Designing a minibinder against ribosomal protein bL9

The target was bL9, a protein of the large subunit of the bacterial ribosome. The binding site lay mostly on beta strands, with neighbouring loops and part of a helix at its edges.

Target sequence: MKVILIKQVDKLGVAGDVVDVASGYGRNFLIAKGLAQEATSDAIIQAQSSKQKKEKKKSDQEKKINKLKSALENQTILVRASSNKEGHLFGGVGPKEIAQAISKRKKINIDPKQIKLAHHFKALGIHEVVLQLSGDNKTKFTVDIQSSNE

Starting binder, 94 residues: SKRAERRFKRFARRLSRKLIRALRKRIKKYGFSSKETRELLSLIKRSLRLTLRILLRQWKKSGGEFSEKDIRDKLRRRERWFKEYFRRKKREKQ

Predicted starting complex, target first:
């Protein structure tokens, strides 16, 4: 009989796998213990839909990461901000301002929380910025902060 | 006019090339590696391209009037910033 695993079972598989087992083992142990469910047509369709949804979500996330990396890695993003004559910014430039500049320049929306800054930038010029993509995946780019009032 | 815009671009590009040559000599004086030199020059070129874009936009907004002094002054500020940037990068490696 075919069953869909609910939990990992040694030597059979992991949660979500469809496996073929002896009917007594399937009914009296796996299903009875809540380790699997019967692989009915509806259950198989639901398991396949769930798997396809998970795979699409992973694929979409990977495409988004590659797009961000291609657009930003080793690039320079212009940021306009108000400054005094010495080049000190009146309001500073933080993650929100950088995200807005990326949206304007590259037509890519990012969450400002992905921009890892210890402090807002307080001066004109070139600053290195790290963007958190996922887990240990990061990319570096630069912002060129130039005066909007000069 | 398109003729005045081309003259503006030619002038600004000429100054930008002079600046890049001067900064290249400065990078050599600080003793950066060949890889670091290429990275620094790439950054300088990207920054100057953005600066020239801003200057052109400002020139168009002013009705086509520009002062060669104002352009030179803006580029000199960028040069000073790059010189300080090189000093900072050199110190970070020690």
């Amino acid at each position: 009989m075919k069953v869909i695993l609910i939990k990992q079972v040694d030597k059979l598989g992991v949660a979500g796998d469809v496996v073929d087992v002896a009917s007594g083992y399937g009914r009296n142990f796996l299903i009875a213990k809540g380790l699997a469910q019967e692989a009915t047509s509806d259950a198989i369709i639901q398991a396949q839909s769930s798997k396809q949804k998970k795979e699409k979500k992973k694929s979409d996330q990977e495409k988004k990461i590659n797009k961000l990396k291609s657009a930003l890695e080793n690039q320079t993003i212009l940021v306009r901000a108000s400054s005094n004559k010495e080049g000190h910014l009146f309001g500073g430039v933080g993650p929100k301002e950088i995200a807005q500049a990326i949206s304007k320049r590259k037509k890519i929306n990012i969450d400002p929380k992905q921009i890892k800054l210890a402090h807002h930038f307080k001066a004109l010029g070139i600053h290195e910025v790290v963007l958190q993509l996922s887990g240990d995946n990061k990319t570096k780019f630069t912002v060129d902060i130039q005066s909007s009032n000069e | 006019s398109k003729r005045a815009e081309r003259r503006f671009k030619r002038f600004a590009r000429r100054l930008s090339r002079k600046l890049i040559r001067a900064l290249r000599k400065r990078i050599k004086k600080y003793g950066f590696s060949s890889k670091e030199t290429r990275e620094l020059l790439s950054l300088i070129k990207r920054s100057l391209r953005l600066t020239l874009r801003i200057l052109l936009r400002q020139w168009k907004k002013s009705g086509g009037e520009f002062s060669e002094k104002d352009i030179r002054d803006k580029l000199r500020r960028r040069e000073r910033w790059f010189k300080e940037y090189f000093r900072r990068k050199k110190r970070e490696k020690q």

The binder's second helix lay across the target's Thr76, Leu78, Arg80, Asp144 and Gln146, while its third helix reached the target's Gly125, Ile126, Glu128 and Glu150. All mutations were in the binder, and each variant was built on the running best, initially the starting design. Every structure and outcome here came from computation, not from measurement.

1. The binder bearing Ser47Phe/Ile54Glu/Gln58Asn was predicted to fall far short of the running best. All three positions were on the second helix: Ser47 had hydrogen-bonded to the target's Asp144, Ile54 had nestled against Leu78, Arg80 and Gln146, and Gln58 had bonded to the backbone of Glu150. The variant could not be placed reliably on the target, and no single mutation could be blamed.

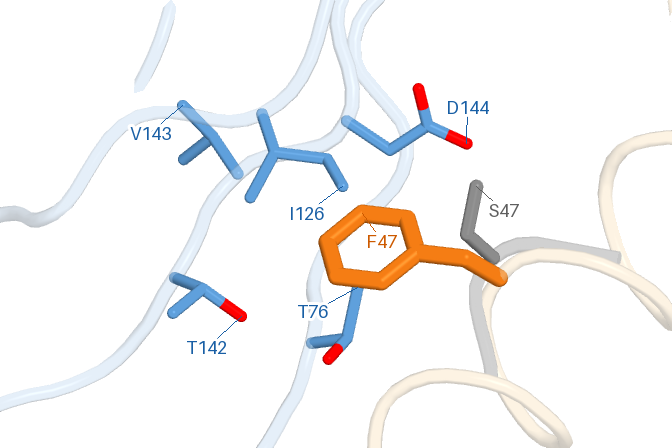
Ser47Phe near the target's Ile126, Thr142 and Asp144, with the old side chain in gray, the new one in orange and target residues in blue. Throughout, dashed lines are the polar contacts of just the one model drawn; the text counts only contacts that most of the models share.

2. With Arg46Tyr, the binder was expected to bind much less avidly. Arg46, on the second helix, had rested against the target's Thr76 and hydrogen-bonded to it. No dependable binding arrangement emerged with tyrosine, whose rigid ring may have fitted poorly where a flexible chain had been.

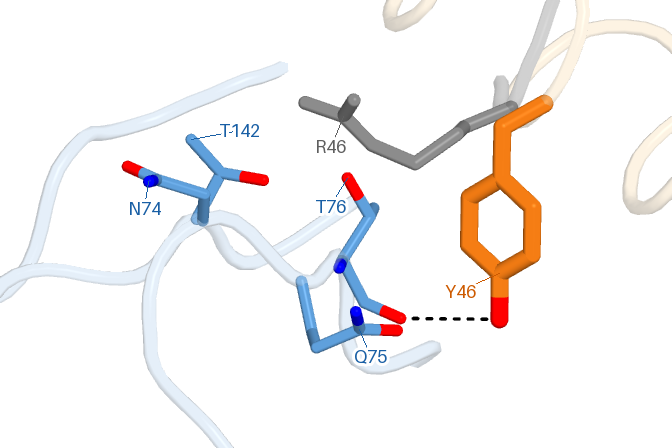
Arg46Tyr beside the target's Asn74, Gln75 and Thr76.

3. Under Arg46Gln, predicted binding was about the same. Glutamine still lay against the target's Thr76 and made a hydrogen bond to its backbone, suggesting that arginine's positive charge was dispensable. With no clear gain, the running best kept Arg46.

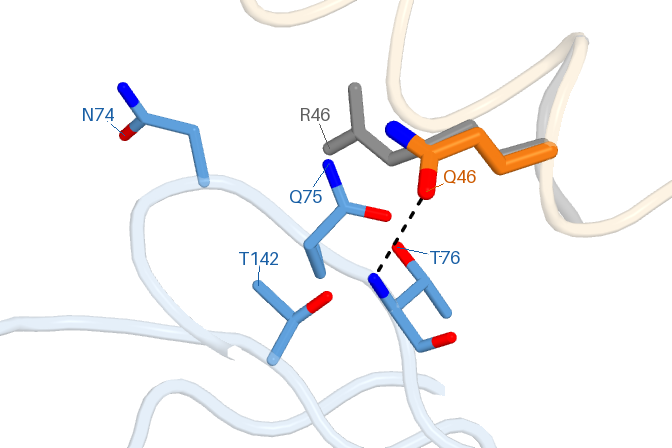
Arg46Gln next to the target's Thr76 and Thr142.

4. The Ser47Ala form was predicted to grip the target far less tightly. Alanine is serine without the hydroxyl, the group suited to bonding with the target's Asp144. The complex became uncertain after this very small change, pointing to that hydrogen bond as an anchor.

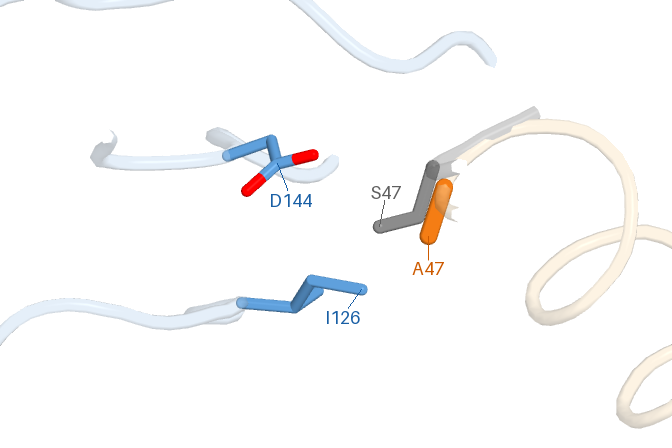
Ser47Ala with the target's Ile126 and Asp144.

5. Once Arg46His/Arg57Gln/Lys74Tyr was in the sequence, expected affinity was much lower. Arg46 had bonded to the target's Thr76, Arg57 had sat near the like-charged Arg105, and Lys74, on the third helix, had only grazed Glu150. Removing a repulsion might have helped, but the variant found no convincing position on the target, and the three effects could not be separated.

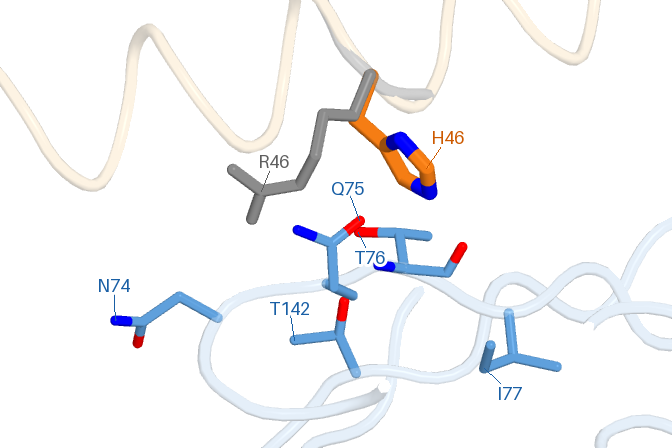
Arg46His near the target's Asn74, Thr76 and Ile77, with the variant laid onto the earlier design's pose.

6. The binder bearing Lys89Asn badly underperformed the running best in the prediction. Lys89, on the third helix, had formed a salt bridge with the target's Glu128. Asparagine is shorter and neutral, and losing that charge pair probably explained why the binder no longer docked convincingly.

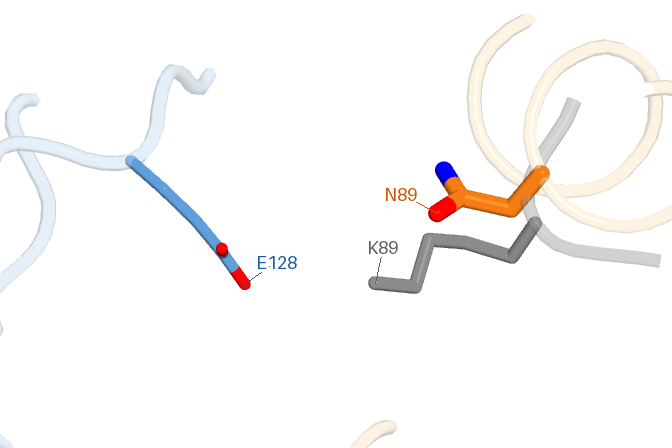
Lys89Asn and the target's Glu128.

7. With Arg46Ser, the modelled binder bound far less avidly. Its placement on the target was unreliable. Serine can hydrogen-bond, but it may have been too small to cover the target's Thr76 as arginine and glutamine had.

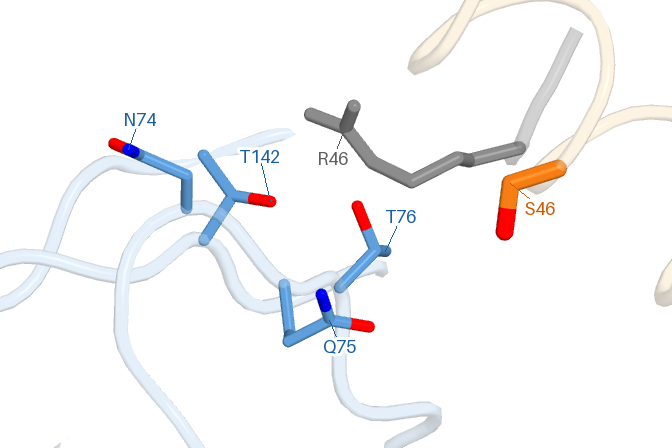
Arg46Ser alongside the target's Gln75 and Thr76.

8. Under Lys74Arg, predicted binding was better. Where lysine had only brushed the target's Glu150, arginine settled against it, plausibly helped by its longer reach and broad charged tip. Elsewhere, the binder's Trp81 met the target's Gly87, Arg88 bonded to the backbone of Ile126, and Arg53 no longer sat close to Arg105, although Glu92 came near the like-charged Glu128. This variant became the running best.

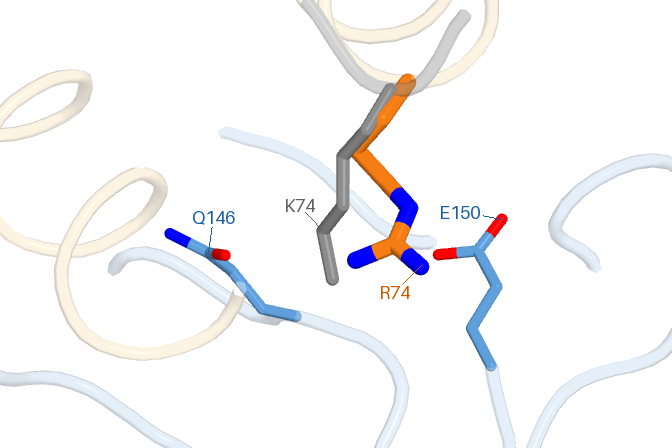
Lys74Arg with the target's Gln146 and Glu150.

9. The Gln58Glu form was expected to hold the target much less tightly. Gln58 had hydrogen-bonded to the backbone of the target's Glu150. Glutamate has nearly the same shape, but it lacks the amide hydrogen-bond donor and brings negative charge toward an acidic residue. Either could explain why no trustworthy complex formed.

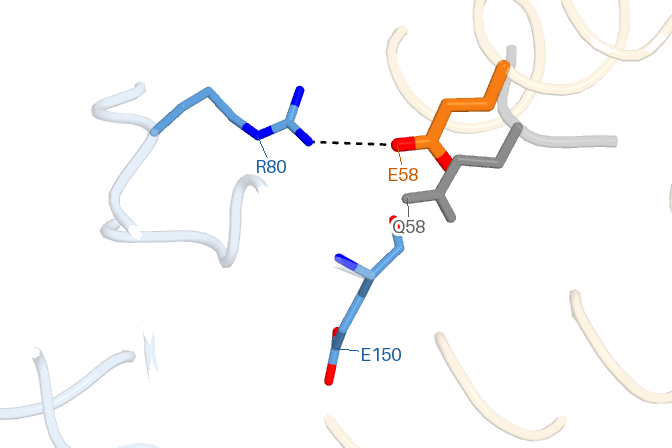
Gln58Glu near the target's Arg80 and Glu150.

10. Once Phe82Leu/Tyr85Gln/Arg88Met was in place, computed affinity was far lower. These third-helix residues had all engaged the target's Ile126: Phe82 and Tyr85 leaned on it, and Arg88 bonded to its backbone. Tyr85 had also hydrogen-bonded to Glu128. Removing both rings and the arginine left the binding arrangement unresolved, suggesting that the cluster mattered without showing which member mattered most.

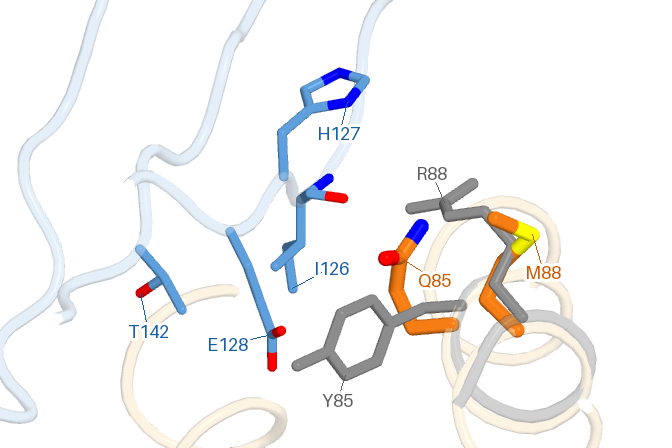
Tyr85Gln and Arg88Met near the target's Ile126, His127 and Glu128, with the variant laid onto the earlier design's pose.

11. The binder bearing Ser47Ala/Arg78Val/Trp81Tyr was predicted to do far worse than the running best. Ser47 had hydrogen-bonded to the target's Asp144, and Arg78, on the third helix, had formed a salt bridge with it while touching Gln146. Trp81 had covered Gly87, Leu124 and Gly125. The variant lacked both partners for Asp144 and could not be docked with confidence. Since Ser47Ala alone had been so costly, this said little about the other two mutations.

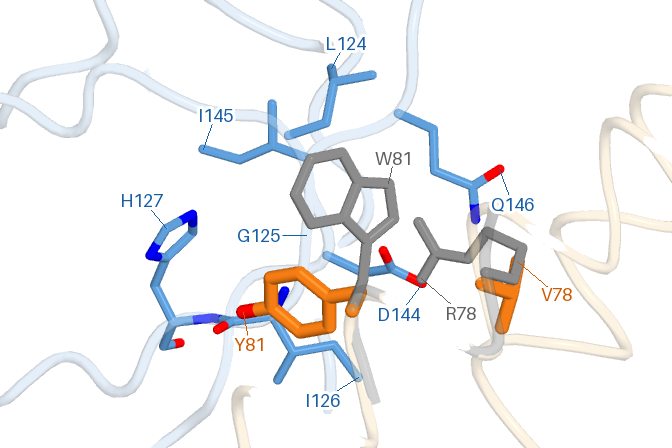
Trp81Tyr and Arg78Val near the target's Leu124, Gly125, Asp144 and Gln146, with the variant laid onto the earlier design's pose.

12. With Arg77Glu, the binder was predicted to bind much less avidly. Arg77, on the third helix, had lain against the target's Glu150 in a salt bridge. Reversing the charge presumably turned attraction into repulsion, and no reliable complex was found.

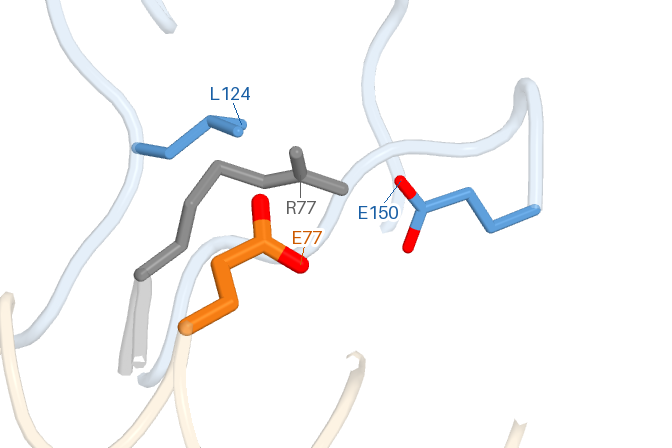
Arg77Glu with the target's Leu124 and Glu150.

13. Under Ser47Asp, modelled binding was far worse. Aspartate replaced the hydroxyl that had bonded to the target's Asp144 with a negative charge, which that residue would likely repel. The binder again had no well-defined placement, so being small and polar was apparently not enough here.

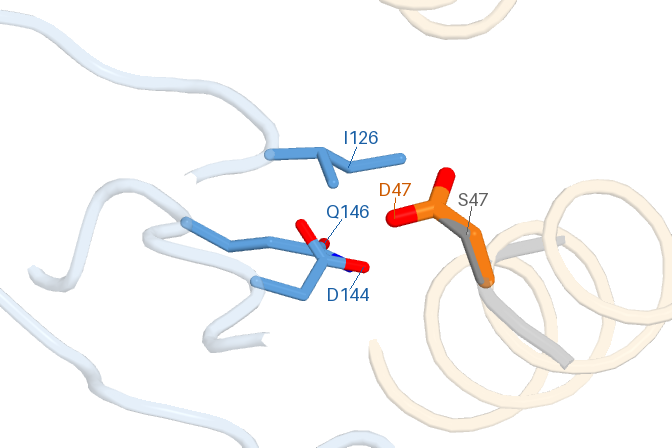
Ser47Asp near the target's Ile126, Asp144 and Gln146, with the variant laid onto the earlier design's pose.

14. The Trp81Gln form was predicted to grip the target much more tightly. Glutamine, on the third helix, kept tryptophan's contacts with the target's Leu124 and Gly125 but gave up Gly87. The contacts did not explain the gain, though a slimmer polar side chain may have sat more comfortably against these loops. The mutation joined Lys74Arg in the running best.

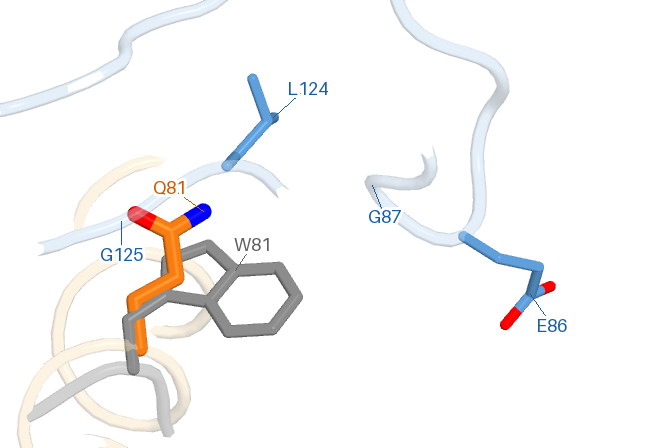
Trp81Gln beside the target's Gly87, Leu124 and Gly125.

15. Once Ile54Trp was in the sequence, predicted affinity was much lower. Isoleucine had fitted against the target's Leu78, Arg80 and Gln146, whereas tryptophan touched Arg80 and Glu150. The binder's Gln81 gained a hydrogen bond to Gln146, but Ser47, Thr51 and Gln58 lost theirs to Asp144, Gln146 and Glu150, respectively. The bulky ring seemed to have nudged the second helix out of its seat.

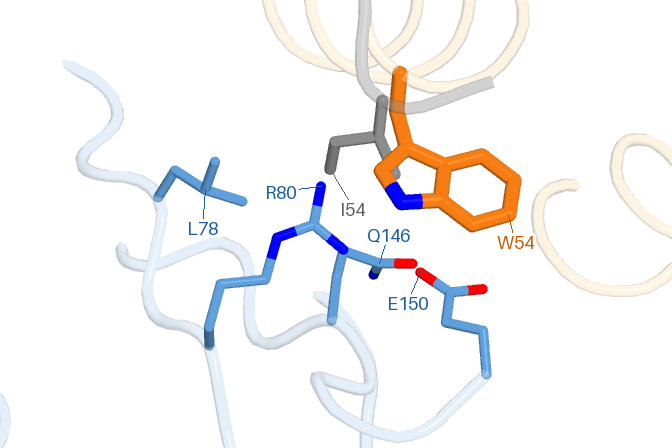
Ile54Trp among the target's Leu78, Arg80, Gln146 and Glu150.

16. The binder bearing Arg46Gln/Arg88Thr/Lys93Leu underperformed the running best in the prediction. Gln46 stayed bonded to the target's Thr76 but lacked the backbone bond to Asn74 that Arg46 had by then acquired. Thr88 lost arginine's bond to the backbone of Ile126, and position 93 made no lasting contact before or after. The binder's Leu50 settled more firmly on Leu78. Because Arg46Gln had been neutral in an earlier design, Arg88Thr was the likeliest cause, though it was not tested alone.

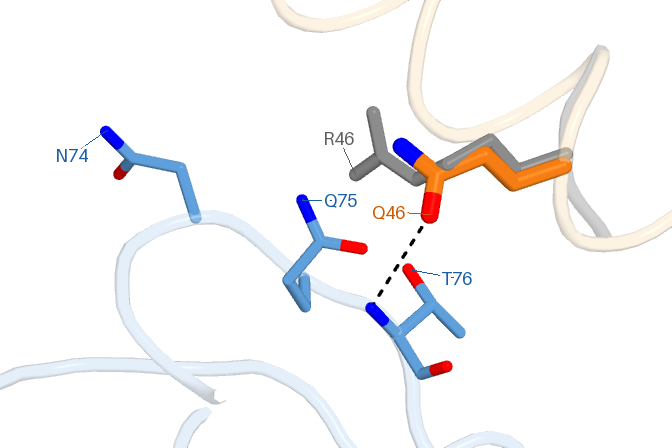
Arg46Gln by the target's Asn74, Gln75 and Thr76.

17. With Leu43Thr/Arg46Val/Leu50Asp, the binder was expected to bind more avidly. Along the second helix, Thr43 kept leucine's contact with the target's Ile126 but dropped Thr76 and Thr142. Val46 rested on Thr76 without arginine's hydrogen bonds, suggesting that a snug contact could suffice. Leu50 had only skimmed the target, whereas Asp50 met Leu78 and formed a salt bridge with Arg105. The binder's Ser47 also gained a backbone hydrogen bond with Gln146, and Lys89 took over from Tyr85 in pressing against Glu128. The new salt bridge was a plausible source of the gain, but the mutations were only tested together. All three entered the running best.

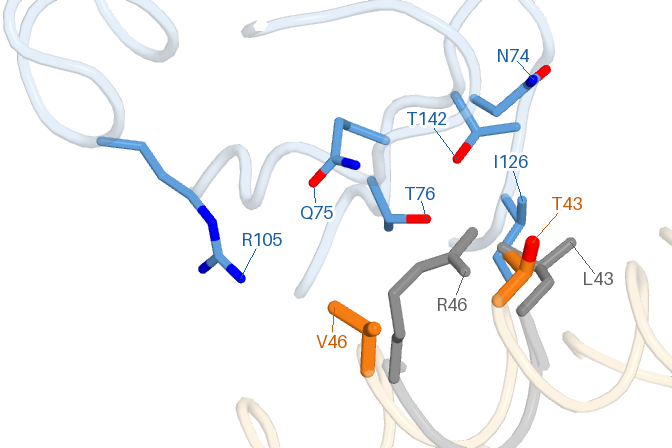
Leu43Thr and Arg46Val with the target's Thr76, Arg105, Ile126 and Thr142.

18. Under Ser47Ala/Ile54Thr/Tyr85Phe, computed binding was worse. Ala47 lost the bonds to the target's Asp144 and Gln146. Thr54 traded isoleucine's broad contact for a hydrogen bond to Arg80, and Phe85 stayed on Ile126 but could not bond to Glu128. The binder's Asp50 also lost its salt bridge and Thr51 its bond to Gln146. New contacts from Gln58 to Glu150 and from Gln81 to Gln146 apparently did not compensate, and the variant was set aside.

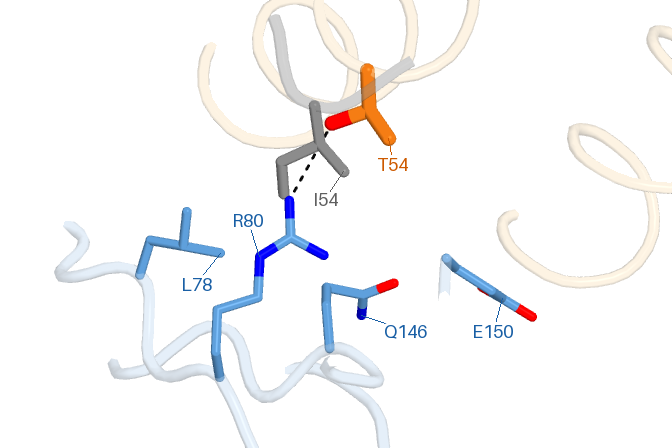
Ile54Thr near the target's Leu78, Arg80 and Gln146.

The best design overall was variant 17, carrying Leu43Thr/Arg46Val/Leu50Asp/Lys74Arg/Trp81Gln. Its interface was modelled with confidence, and it was predicted to bind far better than the starting design.

Final binder: SKRAERRFKRFARRLSRKLIRALRKRIKKYGFSSKETRELLSTIKVSLRDTLRILLRQWKKSGGEFSEKDIRDRLRRRERQFKEYFRRKKREKQ

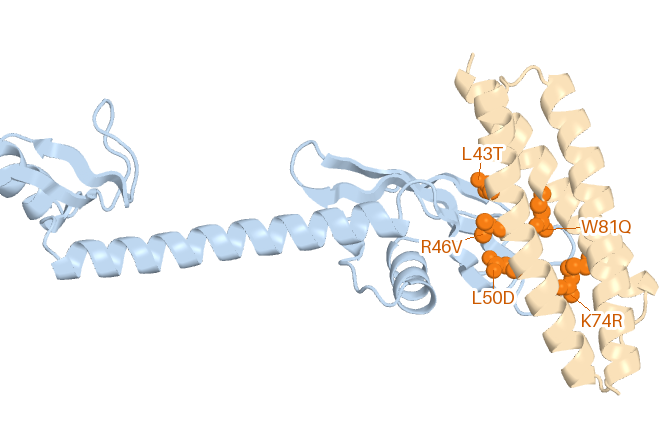
The final complex, with the target in pale blue, the binder in pale orange and the side chains that differ from the start as orange spheres.

On the second helix, the predictions favored small hydroxyl side chains at binder positions 47 and 51, facing the target's Asp144 and Gln146, and a neutral amide at 58 for the backbone of Glu150. Position 54 suited a medium-sized hydrophobic residue against Leu78 and Arg80. Position 46 accepted arginine or glutamine against Thr76, as well as valine in a combination that also placed threonine at 43 and an acid at 50, opposite Arg105.

On the third helix, they favored positive charges facing the target's acids: Arg74 and Arg77 at Glu150, Arg78 at Asp144, and Lys89 at Glu128. Glutamine was preferred to tryptophan at 81. Phe82, Tyr85 and Arg88 appeared worth keeping around the target's Ile126, although that evidence came from combined mutations. The changes to avoid, by these predictions, were acids at 47, 58 or 77, loss of the hydroxyl at 47 or the charge at 89, tyrosine or serine at 46, and a bulky ring at 54.